The target, an amidohydrolase family protein from Actinomycetes (possibly a single domain of it): MGAYDPRDPLLDAVWGTLSDAGVPVVIHCGHGPLRGAHTGVDVFAGVLERHPRLVAVLAHAAMPEYEQALRLVDRYPRVYLDTTMVGVPFTERLTPLPADWPQRLVAVADRVVLGTDFPNIPYPYAAQLRAIAGWAEADDRLGEPFLRAVLHDTPAKLLGC

The starting design, a 63-residue minibinder: SKLISKLNYLKKEIKKLKNKKEKRKFIAKLILILTEIASKNGSEKERKEVVKIIISIINILLQ

A model of the two together, with the target as the first chain:
């Protein structure tokens, strides 16, 4: 997983088909849990340069490359952040969020989601919910509307595409 | 060629799916897996054939 170079021109037909159809794809990029030759956010950014309308969900906010992931979401209107494992105590020990993370989310608040793959997480679901609620509490511009969006409205919209 | 045979079999099975919601879930998961597989296979000719089959599968699933 992540052994291929997604920028390979042979794959442009696949990306183009997905883009035209508006089909969301989950992309594991960044360097967690395992580094690979082609796992960096900059590599996937190369795909988005050629396919700027691709609907892409950056798994785990592309940890630890949080800053670069935020820039992609801001630049490309159909790119989303998945928050599974993001900001919980388990993860913060190894790949801590930047201190201004809640403030950074304001600009992209409607493109943040919580993924639904919880059976294999090494912490209680409540810890994930507390992390997300903590961001909403840390900046008034997020608040309860952000919680509703991340936990329900935004994932529902993606699945409906 | 073994991968191509598996993809053609999968394509045949996918044509039998009727449930739109099941197709949408399957598309998201399947496309990512198939793209990864296509990048790892064989000669340029084989890789092109795999990509063509993947696109065909995507189009069937979108119907």
């Amino acid at each position: 997983m992540g052994a291929y170079d997604p920028r390979d021109p042979l794959l442009d037909a696949v990306w183009g088909t997905l883009s035209d159809a508006g089909v969301p794809v989950v992309i594991h990029c960044g360097h967690g849990p395992l580094r690979g030759a082609h796992t960096g956010v900059d590599v996937f950014a190369g795909v988005l340069e050629r396919h700027p309308r691709l609907v892409a969900v950056l798994a785990h906010a592309a940890m630890p490359e949080y800053e670069q992931a935020l820039r992609l979401v801001d630049r490309y209107p159909r790119v989303y952040l998945d928050t599974t494992m993001v900001g919980v105590p388990f993860t913060e020990r190894l790949t801590p969020l930047p201190a201004d993370w809640p403030q950074r989310l304001v600009a992209v608040a409607d493109r943040v989601v919580l993924g639904t793959d919880f059976p294999n997480i090494p912490y209680p679901y409540a810890a994930q919910l507390r992390a997300i609620a903590g961001w909403a509490e840390a900046d008034d511009r997020l608040g309860e509307p952000f919680l509703r969006a991340v936990l329900h409205d935004t994932p529902a919209k993606l699945l409906g595409c | 060629s073994k991968l191509i045979s598996k993809l053609n079999y999968l394509k045949k099975e996918i044509k039998k799916l009727k449930n739109k919601k099941e197709k949408r879930k399957f598309i998201a998961k399947l496309i990512l897996i198939l793209t990864e597989i296509a990048s790892k296979n064989g000669s340029e000719k084989e890789r092109k054939e795999v990509v063509k089959i993947i696109i065909s599968i995507i189009n069937i699933l979108l119907q």

The site was a largely hydrophobic patch of the target: the helical residues L10, L11, A13, V14, T17, L18 and A21, flanked by loop residues such as Y4, D8 and V23 and a strand running from V25 to I27. The binder met it with its second and third helices. Every structure here was modelled, and every gain, loss or tie is a computational estimate rather than a measurement.

## Trial 1

With S39→A + L62→I, predicted binding tightened. Binder position 39, on helix 2, still lay against the target's Y4, and position 62, at the end of helix 3, still met A21. The binder's R24 lost a hydrogen bond to the backbone of the target's C161. Dropping a hydroxyl or reshaping a hydrophobic side chain may have improved the fit, though the contacts showed no obvious gain. Both mutations were kept.

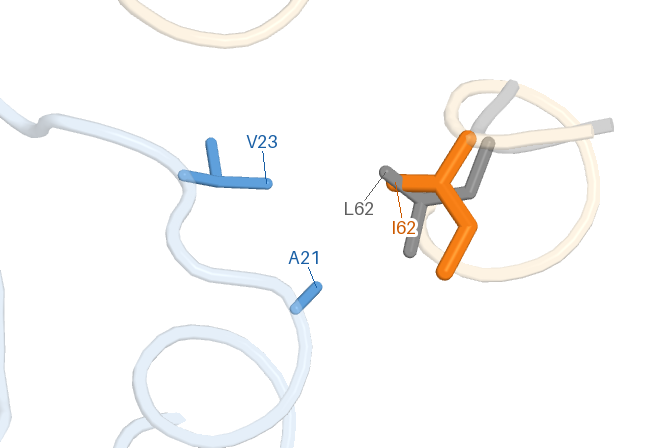
L62→I beside the target's A21 and V23, with the old side chain gray, the new one orange and target residues blue. The close-ups each come from a single predicted structure, whose polar contacts are dashed; the text follows the consensus of the predictions, so the two can differ.

## Trial 2

A38→Y + I58→K: predicted binding fell far below the best design so far, and the variant could not be placed reliably on the target. The binder's A38 had made no consistent contact, while I58 had rested on the target's T17 and L18. A charge on that greasy surface could be costly, as could a bulky ring at 38.

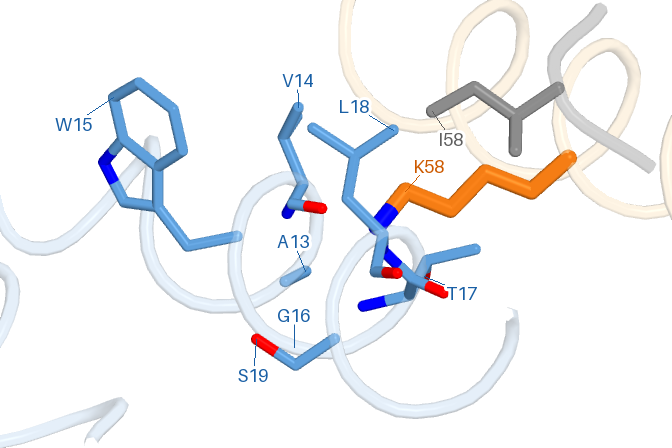
I58→K, laid onto the earlier design's pose, with target residues A13 through S19.

## Trial 3

The variant with R24→E + E36→I + A38→G was predicted to bind far more loosely, and its position on the target was uncertain. The binder's R24 had grazed the target's G22, P24, L158 and L159, and E36 had leaned on Y4. Reversing a charge, changing the partner of Y4 or loosening helix 2 with glycine could each have contributed.

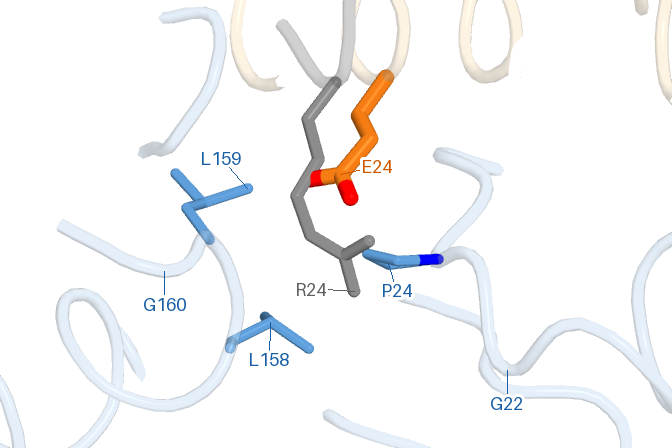
R24→E with the target's G22, P24, L158, L159 and G160.

## Trial 4

As a result of I58→M, predicted affinity dropped. The methionine kept the contacts with the target's T17 and L18 and also reached V14, but the binder's I54 lost its own contact with V14. A compact, branched side chain seemed to suit this spot better than a long, flexible one.

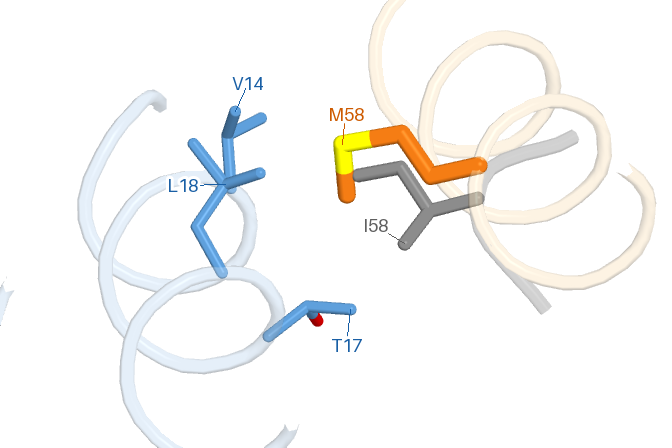
I58→M with the target's V14, T17 and L18.

## Trial 5

When L32→N + I54→T went in, predicted binding stayed about level. The binder's L32 had lain against the target's V26 and I27, whereas asparagine only brushed H28. Threonine at 54 met V14 just as isoleucine had. The design apparently tolerated these two polar residues together, but neither was carried forward.

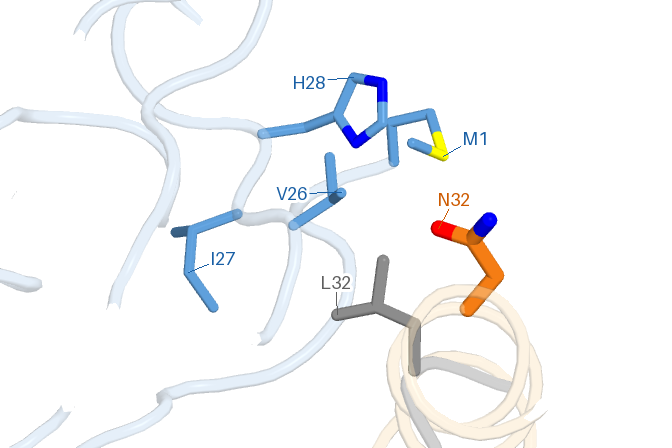
L32→N with the target's M1, V26, I27 and H28.

## Trial 6

T35→M: predicted binding improved. In the middle of helix 2, threonine had touched the target's Y4 and L11, while methionine reached L11, V14 and W15. The longer, nonpolar side chain probably filled this hydrophobic space better, even though the binder's K48 lost contact with L10. M35 joined the best design so far.

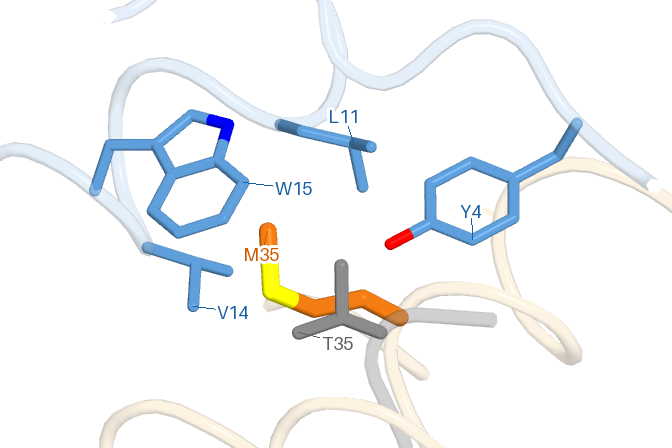
T35→M with the target's Y4, L11, V14 and W15.

## Trial 7

The variant with K6→R + I55→L was expected to bind more loosely. Binder position 6, on helix 1, had no lasting contact with the target either way. Leucine at 55 kept the target's A13 and V14 and added T17. These contacts did not explain the decline, and the pair was dropped.

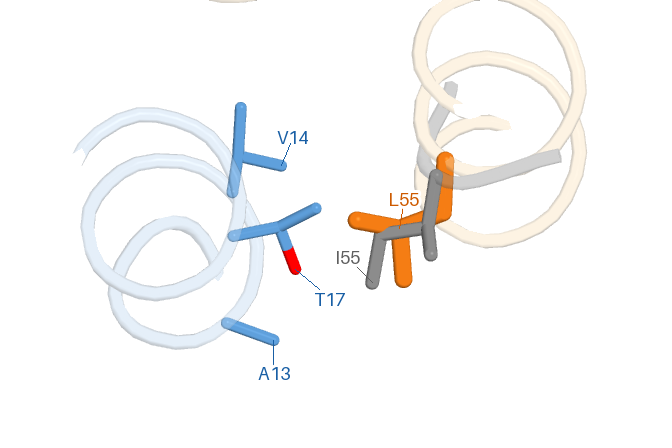
I55→L with the target's A13, V14 and T17.

## Trial 8

With I31→L + A38→M + I55→L, the design gained predicted affinity. L31 held on to the target's L18 and added V25. Where A38 had only skimmed L10 and L11, methionine lay across Y4, D8, L10 and L11. L55 met A13 and V14, as isoleucine had.

The binder also shifted. Its K20 reached the target's G160, and its R24 settled against P24 and hydrogen-bonded to the backbone of G22. Meanwhile its K21 left C161, and its L32 left W15 and I27. Fuller coverage by M38 is an appealing explanation, but no mutation was tested separately. All three were kept.

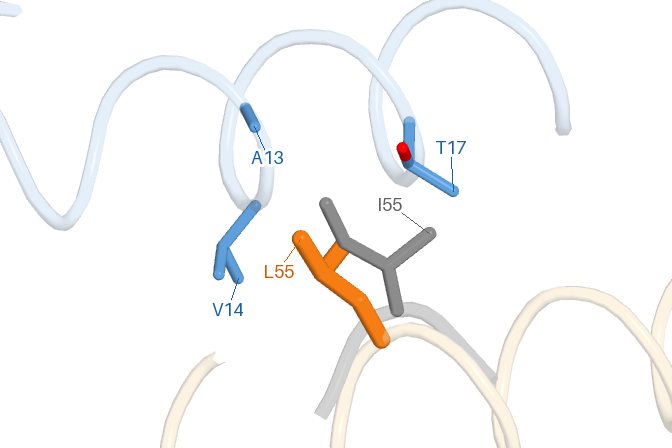
I55→L shown with A13, V14 and T17 of the target.

## Trial 9

After M38→L + A39→I, predicted binding was far looser. Leucine kept the target's Y4 and L11 but missed D8 and L10, while isoleucine met A3 and Y4 as alanine had. The binder also lost its K20 contact with G160, its R24 hydrogen bond to G22 and its L34 contact with V14. Shorter reach at 38 or crowding at 39 may have unseated helix 2.

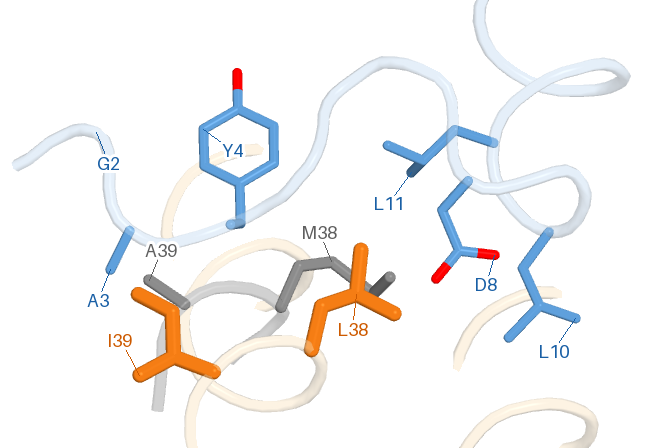
M38→L + A39→I with the target's G2, A3, Y4, D8, L10 and L11.

## Trial 10

I62→L: predicted binding deteriorated. Both side chains touched the target's A21, so the difference presumably lay in shape, since isoleucine branches closer to the backbone. This lone reversal suggested that I62 had contributed to the gain in trial 1.

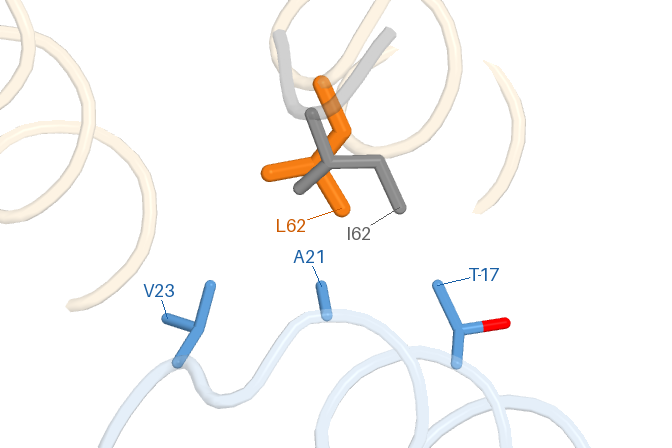
I62→L with the target's T17, A21 and V23.

## Trial 11

With K12→R, the binder was predicted to hold the target about as well as before. This helix 1 position made no consistent contact with either side chain, and the swap preserved the positive charge. K12 stayed.

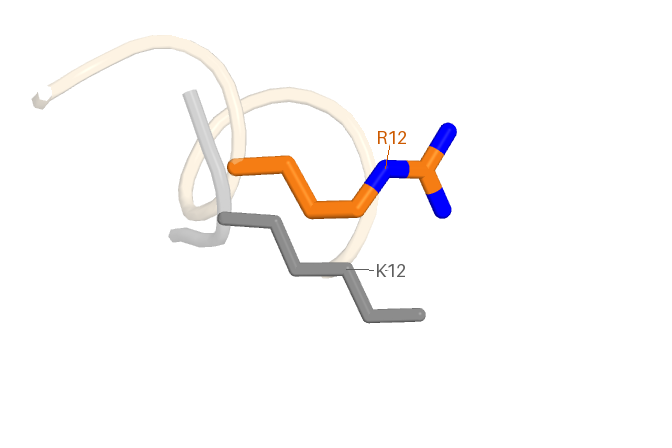
K12→R, with no target residue close enough to be drawn.

## Trial 12

As a result of M35→T + L55→I + I62→L, all returns to starting residues, much predicted affinity was lost. Position 35, which by now touched the target's Y4, kept that contact, and 55 stayed on A13 and V14. Position 62 moved from A21 to V23, and the binder's K20 and R24 lost their links to G160 and G22. The result agreed with the single changes at 35 and 62, but left the role of 55 open.

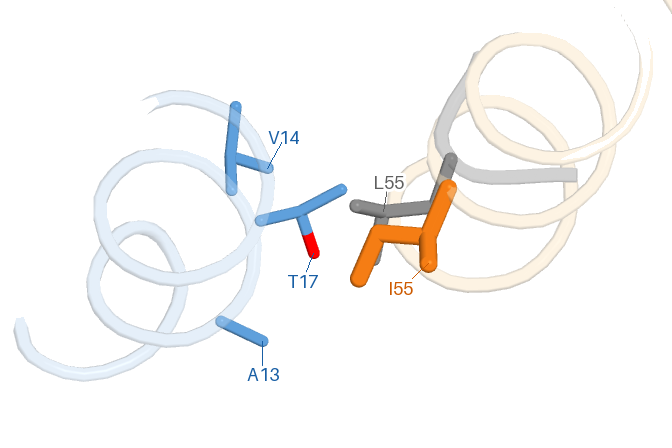
L55→I with the target's A13, V14 and T17.

## Trial 13

Introducing L31→F + A39→K gave far weaker predicted binding. Phenylalanine kept the target's V25 and reached W15 and I27, but gave up L18. Lysine kept Y4 and lost A3. The ring may have been too large for leucine's place, or the long, charged lysine a poor replacement for alanine.

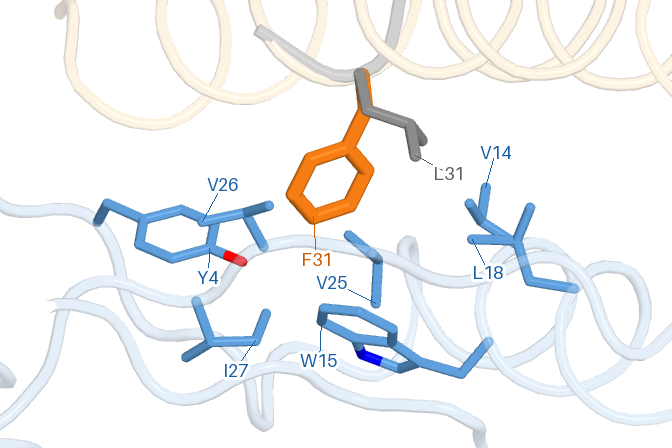
L31→F with the target's Y4, V14, W15, L18, V25, V26 and I27.

## Trial 14

V51→H + I62→D: predicted binding fell sharply, and no dependable binding arrangement emerged. The binder's V51 had lightly touched the target's L10 and V14, and I62 had covered A21. Both mutations put polar groups against nonpolar surface, which would plausibly cost them their contact with water and offer little in return.

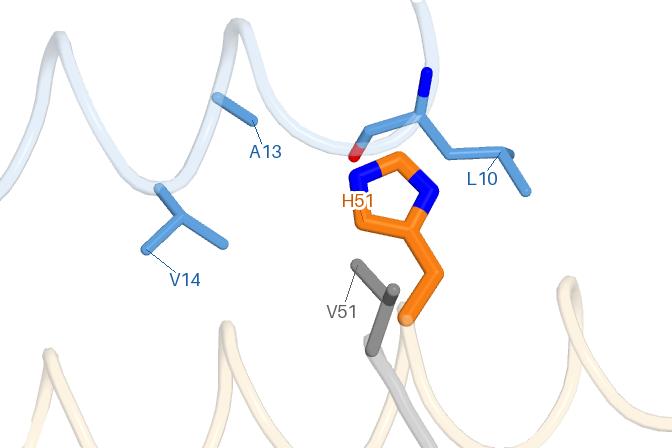
V51→H, laid onto the earlier design's pose, with the target's L10, A13 and V14.

## Trial 15

The variant with M38→V + I62→L was predicted to bind far more loosely. Valine kept the target's D8 and L11 but lost Y4 and L10, and L62 stayed on A21. The binder's V51 gained L10, but its K20 left G160, its I27 left V23 and its R24 lost the hydrogen bond to G22. Since I62→L alone had cost less, shortening 38 probably added to the damage.

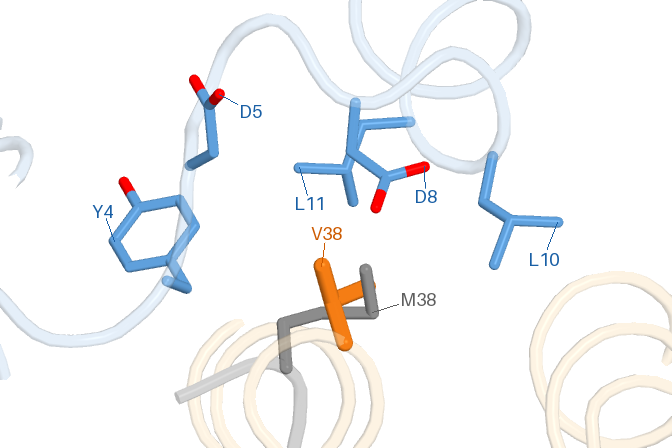
M38→V with the target's Y4, D5, D8, L10 and L11.

## Trial 16

With I54→T, predicted affinity declined. Neither side chain made a consistent target contact, yet the binder's M38 lost the target's D8 and L11, and R24 lost its hydrogen bond to G22, while M35 picked up L11. The same mutation had been tolerated alongside L32→N in trial 5, so I54 may have supported the newer arrangement indirectly. It stayed in place.

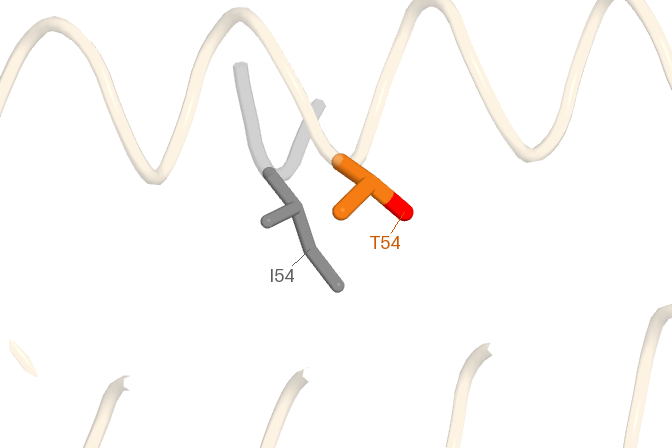
I54→T, with no target residue near enough to be drawn.

## What this target wants

The best design overall came from trial 8 and carried I31→L + T35→M + A38→M + S39→A + I55→L + L62→I. It was predicted to bind far better than the start, with a confidently modelled interface.

Its sequence: SKLISKLNYLKKEIKKLKNKKEKRKFIAKLLLILMEIMAKNGSEKERKEVVKIILSIINILIQ

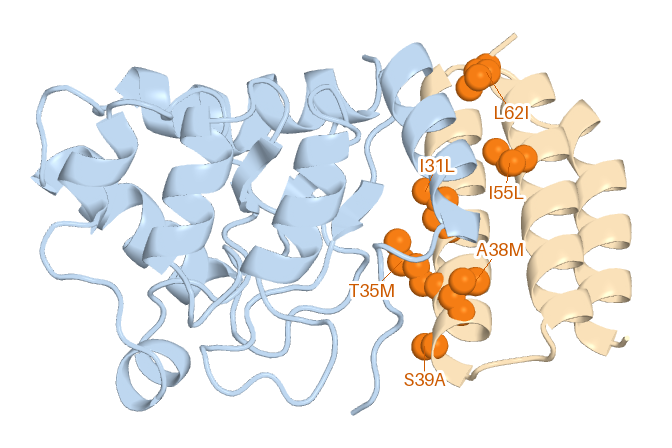
The final complex, target pale blue and binder pale orange, with side chains that differ from the start as orange spheres.

The predictions favor a hydrophobic face with carefully sized side chains. On binder helix 2, that means leucine at 31 against the target's L18 and V25, methionine at 35 by Y4, methionine at 38 spanning Y4, D8, L10 and L11, and a small alanine at 39 by A3 and Y4. On helix 3, they favor isoleucine at 58 against L18 and at 62 against A21, with L55 over A13 and V14 and I54 retained. At the edge, the binder's R24 hydrogen-bonds to the backbone of the target's G22 and L158.

Single mutations support the choices at 35, 54, 58 and 62, while the others rest on combinations. The predictions argue against putting charges on the hydrophobic face, shortening M38, or enlarging 31 and 39. They also warn against chasing extra contacts, since methionine at 58 touched more of the target and still fared worse than isoleucine.